User: The target is a HIT family hydrolase from Bacillaceae: MYQENCPYCNVNADEEQEIVLENETCYFIQKESEQQVLQGSGLIIPKLHKRDVFELSEQEWKDSRDLLLGAKKILDQKFAPDGYSVGWNTGRAGGQSIFHAHLHVIPRFKDEPLTGKGIRYWIKQKENKRK

The starting design is an 83-residue minibinder: QRLPELRLSPREERIARAAFGGLNYQTRYANYAKVYRKKHGRPAKRTLRAFLEIALEHMRDYGLEDFQPDSYARIRAALAALR

Backbone model:
């Protein structure tokens, strides 16, 4: 499945995107502009257009897990991060803005001003309580 | 958007498919040609030899010869087959 205007169906159309690692059904990609603040961050995406993580096939799940491990090895060697934030968002309410499934892989460092603050930090605030 | 493509003979196509395990080599070429142009300030040649050479360069840049040794070996074997 392919959608013409999807930046993850046509990874090469964006000059800033690079395929770093690949297996049968998935890519690990990085975007140049993201490296300014989130050094080493990237996305694991299925090659086929799947709306979100819940549409992945069993092979795509296995392949994304394998690429996550590969991405970790590459990133450990290059940057020696102190940890990782890893996650999928689904739906606009969950923070998904591009509807091609993508797994965020974000190296984290002790010298970041926000070190130790994970995916729950902002959404746990009292102001985020449902009406 | 028009991306660079390789035009390969039937023999060269077999070599490319063996090098990349049947994966879509046109997508790989487009990616590596883009990275090469940004790194070296000039376009990559549109030949199978150049493609295999820049694929190895990319793998070495990311240390992938240790992580994906079978893929690295296949690409090296394919480059040797062109001689």
């Amino acid at each position: 499945m392919y959608q013409e205007n999807c930046p993850y169906c046509n990874v090469n159309a964006d000059e800033e995107q690079e395929i770093v690692l690949e297996n049968e059904t998935c890519y690990f990609i990085q975007k140049e502009s993201e490296q300014q603040v989130l050094q080493g961050s990237g996305l694991i995406i299925p090659k086929l257009h799947k709306r979100d993580v819940f549409e992945l096939s069993e092979q795509e799940w296995k392949d994304s897990r394998d690429l996550l491990l590969g991405a970790k090895k590459i990133l450990d060697q290059k940057f020696a991060p102190d940890g990782y934030s890893v996650g999928w968002n689904t739906g606009r309410a969950g923070g998904q803005s591009i509807f091609h499934a993508h797994l965020h892989v974000i190296p984290r460092f002790k010298d970041e001003p926000l070190t130790g603050k994970g995916i729950r930090y902002w959404i746990k605030q009292k102001e985020n309580k449902r009406k | 958007q028009r991306l660079p493509e390789l035009r390969l003979s039937p023999r060269e196509e077999r070599i490319a498919r063996a090098a990349f395990g049947g994966l879509n080599y046109q997508t790989r070429y487009a990616n590596y040609a883009k990275v090469y142009r940004k790194k070296h300030g000039r376009p990559a040649k549109r030949t199978l030899r150049a493609f295999l050479e820049i694929a190895l360069e990319h793998m070495r840049d990311y240390g992938l010869e240790d992580f994906q040794p079978d893929s690295y070996a296949r690409i090296r074997a394919a480059l040797a087959a062109l001689r």

Where do they meet?

Model: The site centres on an acidic stretch of the target, from N12 through a loop bearing E15 to a strand carrying E18, I19, V20, L21 and E22. A nearby target helix adds K73, I74 and K78. The binder faces this surface with its second and third helices and several loop residues. All structures and outcomes here are model predictions rather than experimental measurements.

User: With the starting design as the baseline, what does L to F at position 23 do?

Model: This change is expected to help. In a binder loop, L23 rests against target E22 and E24, while F23 lies against E22 and N23. The broad ring may cover the end of the strand better, although binder K34 loses a hydrogen bond to target N12. F23 joins the baseline.

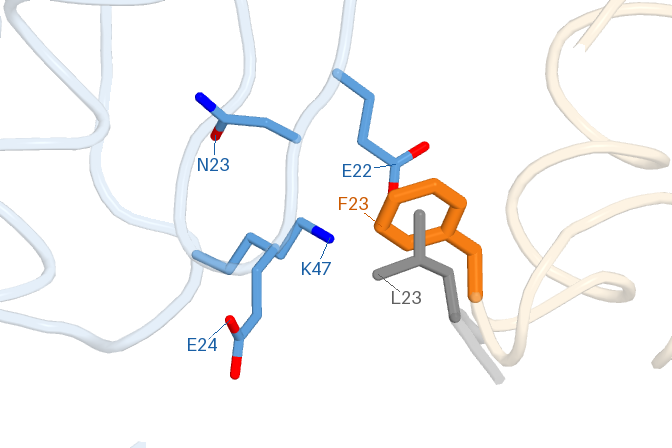
L to F at position 23, with the old side chain gray, the new one orange, and target E22, N23, E24 and K47 blue. Only one of the repeated predictions is pictured each time, with dashes for its possible hydrogen bonds; the description keeps to bonds found in a majority of the models.

User: What about R to Y at position 28?

Model: The design underperforms badly in silico. R28, on the binder's second helix, forms a salt bridge with target E22. With tyrosine, the model cannot place the binder reliably, so there are no new contacts to interpret. Losing the positive charge is a plausible cause, and R28 stays.

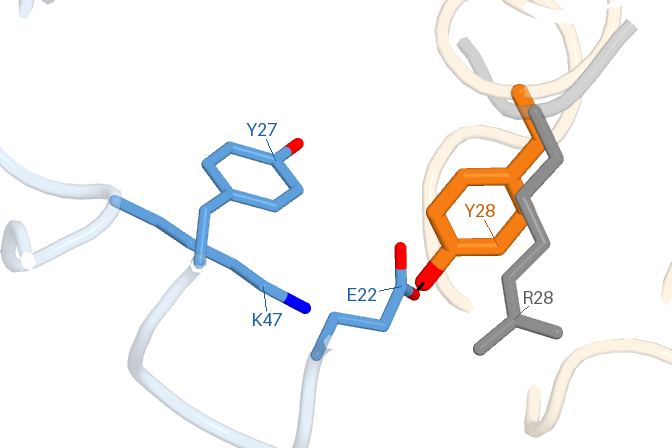
R to Y at position 28, with target E22, Y27 and K47.

User: And R to N at position 37?

Model: The modelled interface deteriorates sharply. Further along the second helix, R37 pairs with target E15, whereas the short, neutral asparagine finds no lasting partner. Binder H58 also loses its hydrogen bond to target E18. New bonds from binder K34 to target N12 and binder Q68 to the backbone of target E22 apparently cannot compensate, so the baseline keeps R37.

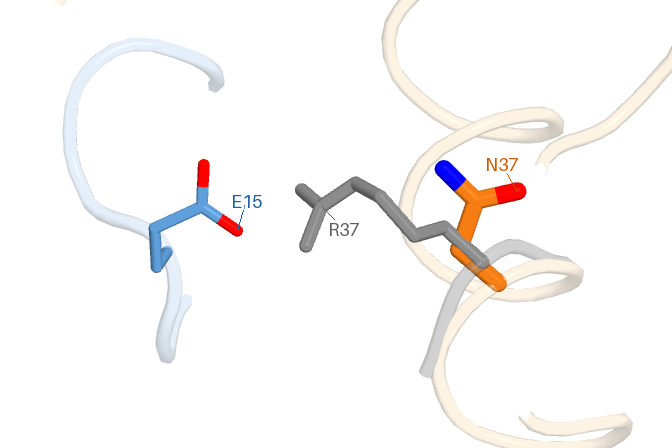
R to N at position 37, with target E15.

User: How does N to A at position 31 fare together with K to P at position 34?

Model: By the model, this design is far less likely to bind, and it is set aside. From the second helix, N31 hydrogen bonds to the target backbone at I19, and K34 does so at N12, D14 and Q17. The variant has no dependable placement. Neither new side chain can make those bonds, and proline may distort the helix, but the damage cannot be assigned to either change alone.

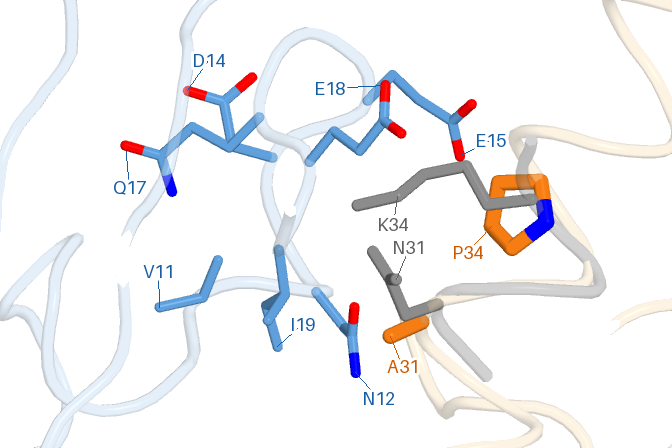
N to A at position 31 and K to P at position 34, overlaid on the earlier design's pose, with target residues including N12, D14, Q17 and I19.

User: What happens with L to F at position 3?

Model: The prediction is essentially unchanged. L3, in a loop near the binder's start, touches target N12, and F3 extends that contact to N10 and A13. The wider contact brings no evident benefit, so the baseline retains L3.

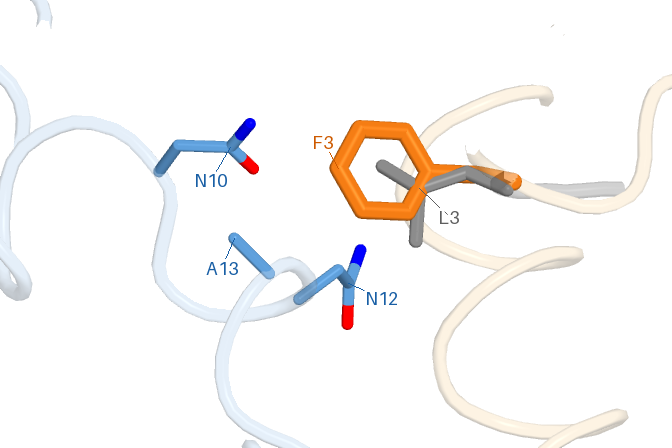
L to F at position 3, with target N10, N12 and A13.

User: And R to Q at position 28?

Model: That is expected to hurt. Glutamine touches target E22 and hydrogen bonds to it, but the salt bridge is gone. Binder K34 and Q68 gain hydrogen bonds to the target without making up the difference. Taken with the tyrosine result, this suggests that the charge itself matters, and R28 is kept.

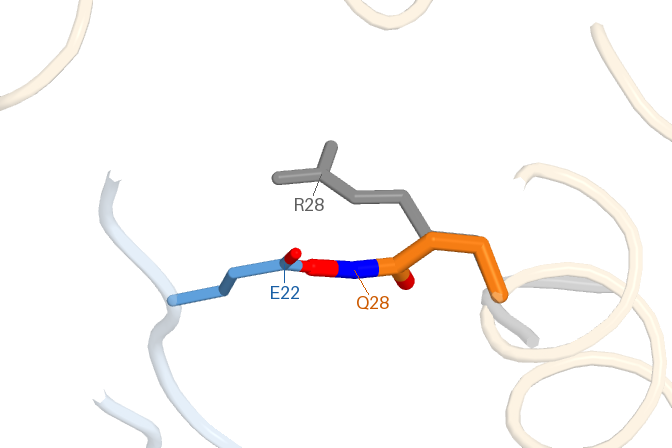
R to Q at position 28, with target E22.

User: What does F to H at position 23 do?

Model: It underperforms the baseline in silico. Phenylalanine's packing against target E22 and N23 disappears, and histidine makes no persistent contact, though binder R28 and K34 gain some. The smaller, more polar ring probably settles less well on this patch. F23 remains.

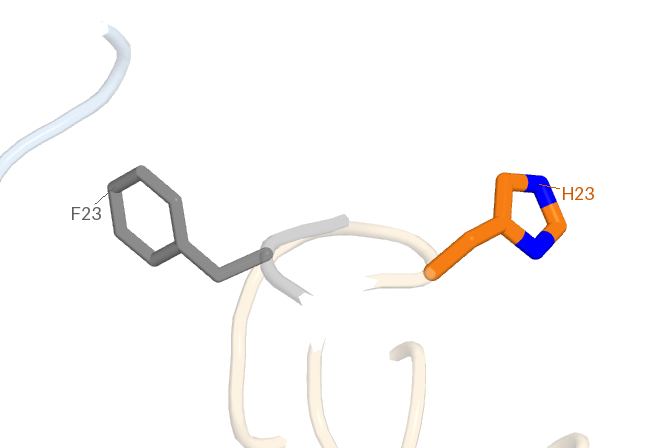
F to H at position 23, with the old binder overlaid on the new pose and no target residue near enough to draw.

User: How about F to I at position 23 plus F to Y at position 67?

Model: The modelled interface deteriorates. I23 only grazes target E22 and K47, giving up the ring's packing. In the loop after the binder's third helix, F67 rests on target K73 and I74, while Y67 lies against L21, G70 and K73 and hydrogen bonds to the target backbone at D66 and G70. The loss at position 23 may outweigh those bonds, but the effects are not separated. Neither change is kept.

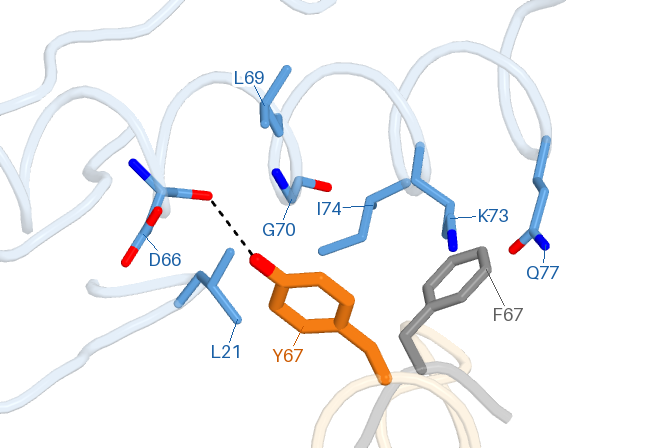
F to Y at position 67, with target residues including L21, D66, G70, K73 and I74.

User: And L to M at position 3 with F to Q at position 67?

Model: This pair outperforms the baseline in silico. M3 merely brushes target N12, where leucine sits against it, and Q67 keeps the contact with target K73 but not I74. Binder K34 regains a hydrogen bond to target N12. The thinner packing does not readily explain the gain, and neither change can claim it alone. Both enter the baseline alongside F23.

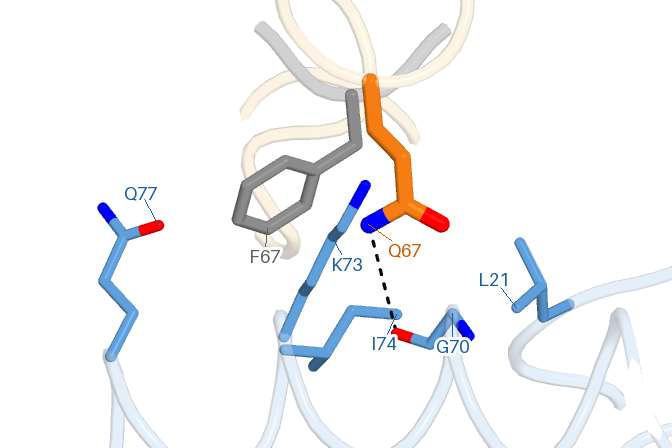
F to Q at position 67, with target L21, G70, K73, I74 and Q77.

User: What comes of F to A at position 23 and Q to E at position 68?

Model: Together they are expected to hurt. A23 scarcely reaches target E22 and loses N23. Binder Q68, a loop residue, lightly touches target L21 and E22, while E68 holds no stable contact. Removing the ring and adding a negative charge near an acidic surface could both contribute. The baseline stands.

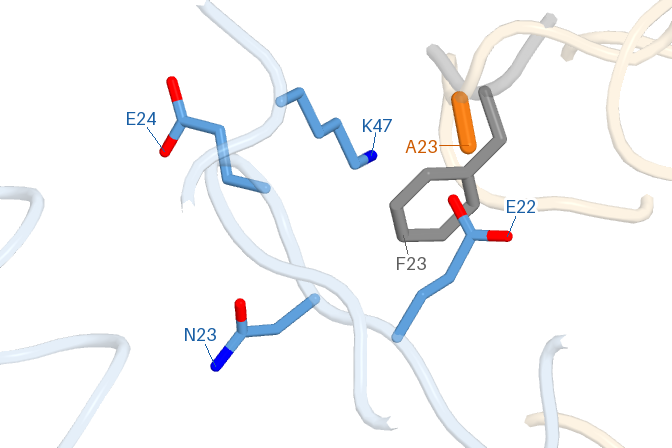
F to A at position 23, with target E22, N23, E24 and K47.

User: What about T to R at position 27?

Model: Binding becomes much less likely, by the model. This second-helix position keeps its backbone hydrogen bond to target N12, and arginine adds packing on target I19 and Y27, plus a hydrogen bond to that tyrosine. However, binder H58 loses its bond to the backbone of target I19, and binder K34's bond to N12 shifts to that residue's backbone. The long side chain may disturb the surrounding fit, so T27 stays.

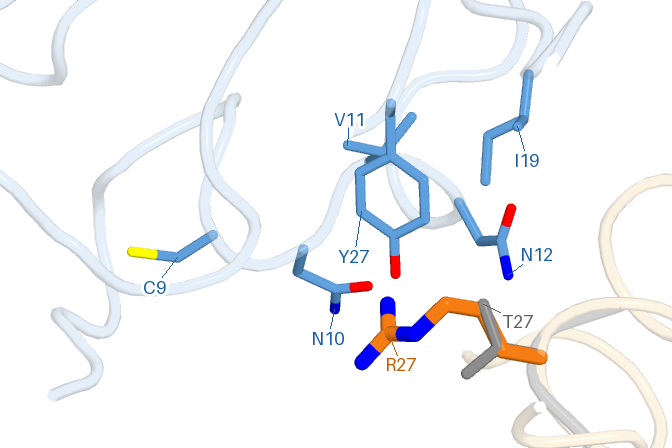
T to R at position 27, with target residues including N12, I19 and Y27.

User: And L to Y at position 64?

Model: The modelled interface deteriorates severely. Like leucine, tyrosine in this binder loop sits against target L21 and I74, and it adds a hydrogen bond to the backbone of target V20. Meanwhile binder H58 loses its packing on V20 and its bond to the I19 backbone. The larger ring seems to compete with H58 for the strand. L64 is retained.

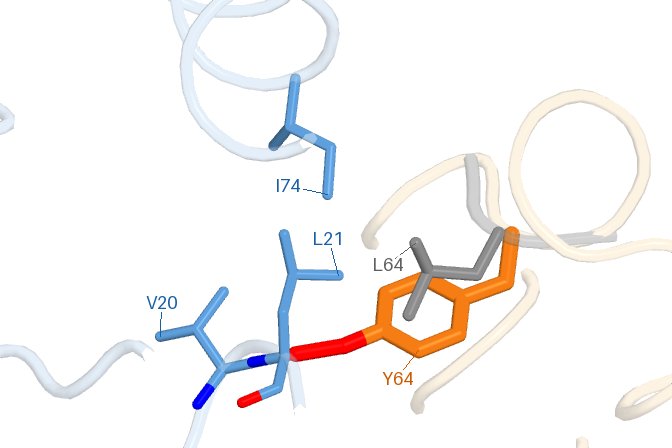
L to Y at position 64, with target V20, L21 and I74.

User: With M3 and Q67 in the baseline, how does F to H at position 23 fare?

Model: It again underperforms in silico. Histidine fails to hold the contacts that phenylalanine makes with target E22 and N23. The same result in both backgrounds strengthens the case for a large nonpolar ring, and F23 stays.

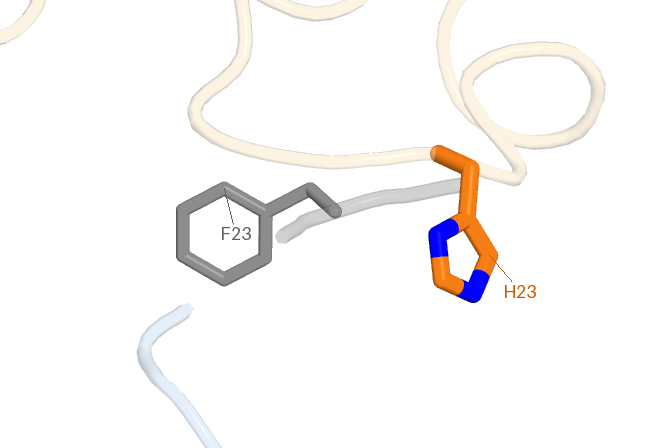
F to H at position 23, with the earlier binder superimposed on the new pose and no target residue within drawing range.

User: What does R to Y at position 37 do?

Model: It is expected to hurt greatly. Tyrosine cannot reproduce the salt bridge to target E15, and the model finds no trustworthy arrangement for the complex. Since both a small and a large neutral residue fare poorly here, the positive charge is probably what counts. The baseline keeps R37.

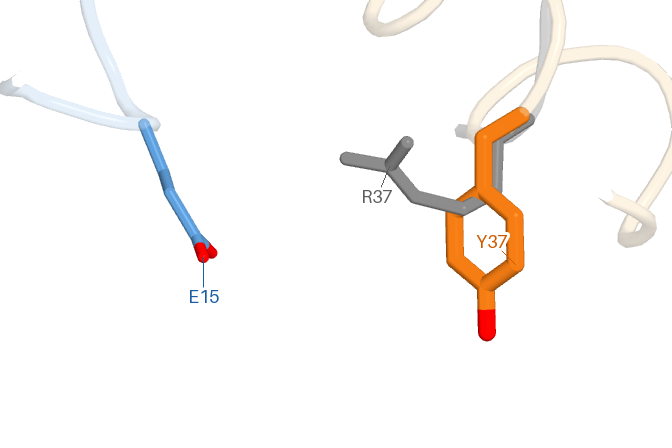
R to Y at position 37, with target E15.

User: How about Y to W at position 62?

Model: The modelled interface improves. On the binder's third helix, Y62 hydrogen bonds to target E18 and lies against E18, V20, I74 and K78. Tryptophan preserves the bond and packs against V20, Q30, I74 and K78. Nearby, binder D61 gains a backbone hydrogen bond to target K78, and binder Q67 takes over from L64 in touching target I74. The indole plausibly fills the space between strand and helix better while still offering a donor to E18. W62 joins the baseline.

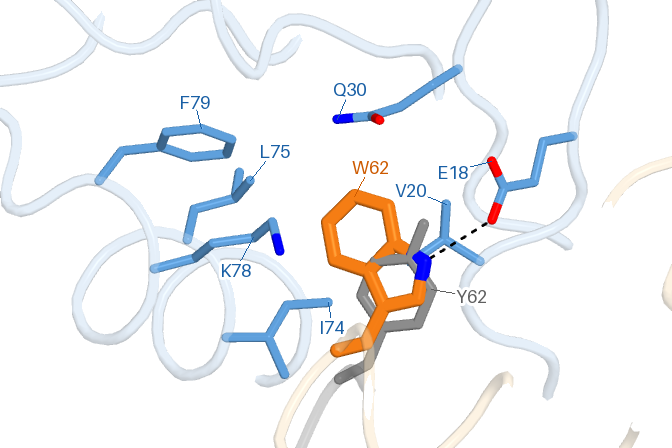
Y to W at position 62, with target residues including E18, V20, Q30, I74 and K78.

User: And W to R at position 62?

Model: That design underperforms by a wide margin in silico, and the binder's placement becomes uncertain. Arginine could in principle pair with target E18, but it lacks an aromatic face for V20 and I74 and would bring positive charge near K78. This patch seems to prefer a ring with a hydrogen bond donor, so W62 remains.

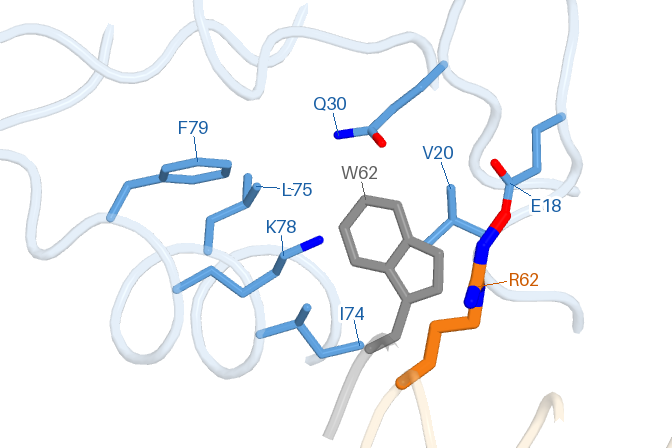
W to R at position 62, with target residues including E18, V20, I74 and K78.

User: What about N to E at position 31 with D to N at position 66?

Model: The model makes this design far less likely to bind. E31 keeps asparagine's packing and backbone bond at target I19, and adds contact with E18 and a hydrogen bond to N12. Binder T27 and A30 lose their hold on N12, although M3 now rests against it. In a binder loop, D66 skims target Q77, while N66 has no consistent partner. The longer, acidic E31 may unsettle the fit around N12, but its effect is not isolated. Both changes are dropped.

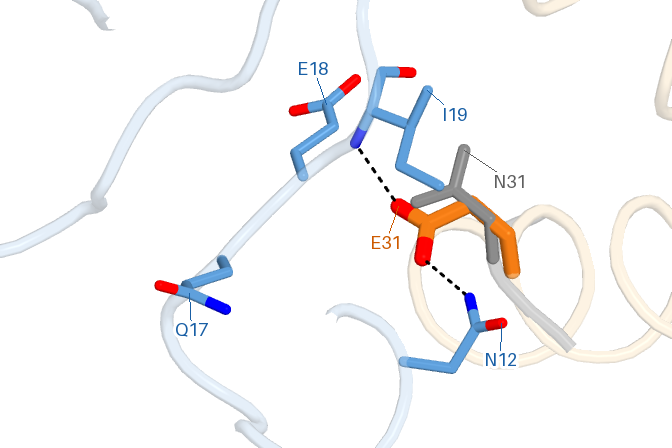
N to E at position 31, with target N12, Q17, E18 and I19.

User: Which design comes out best overall?

Model: The one carrying M3, F23, W62 and Q67, which far outperforms the start in silico and has a confidently predicted interface. Its sequence is: QRMPELRLSPREERIARAAFGGFNYQTRYANYAKVYRKKHGRPAKRTLRAFLEIALEHMRDWGLEDQQPDSYARIRAALAALR

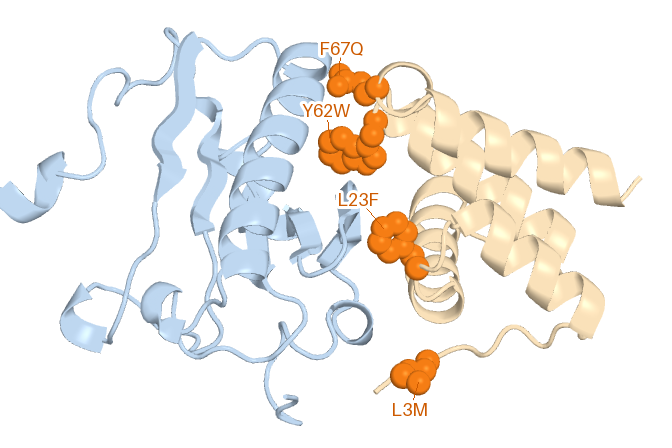
The whole final complex, with the target pale blue, the binder pale orange, and side chains that differ from the start as orange spheres.

User: What does this target want from a binder?

Model: The predictions favor positive side chains on the second helix facing the target's glutamates: R28 for E22 and R37 for E15. Binder K38 likewise pairs with target E32, though no change tests it. Binder N31, K34 and H58 supply hydrogen bonds to the target backbone, and T27 and A30 sit compactly against target N12, an arrangement that appears worth preserving.

Around that polar core, they favor a nonpolar ring at position 23, leucine over tyrosine at 64, and a large aromatic donor at 62, with tryptophan the best of those tried. Q67, which in the final complex hydrogen bonds to target Q77 and the K73 backbone, is supported only in combination with M3.

They disfavor neutral replacements at 28 or 37, histidine at 23, arginine at 62, and bulky residues at 27 or 64. Extra contacts alone are a poor guide, since several designs gain them while losing established ones and are predicted to bind less well.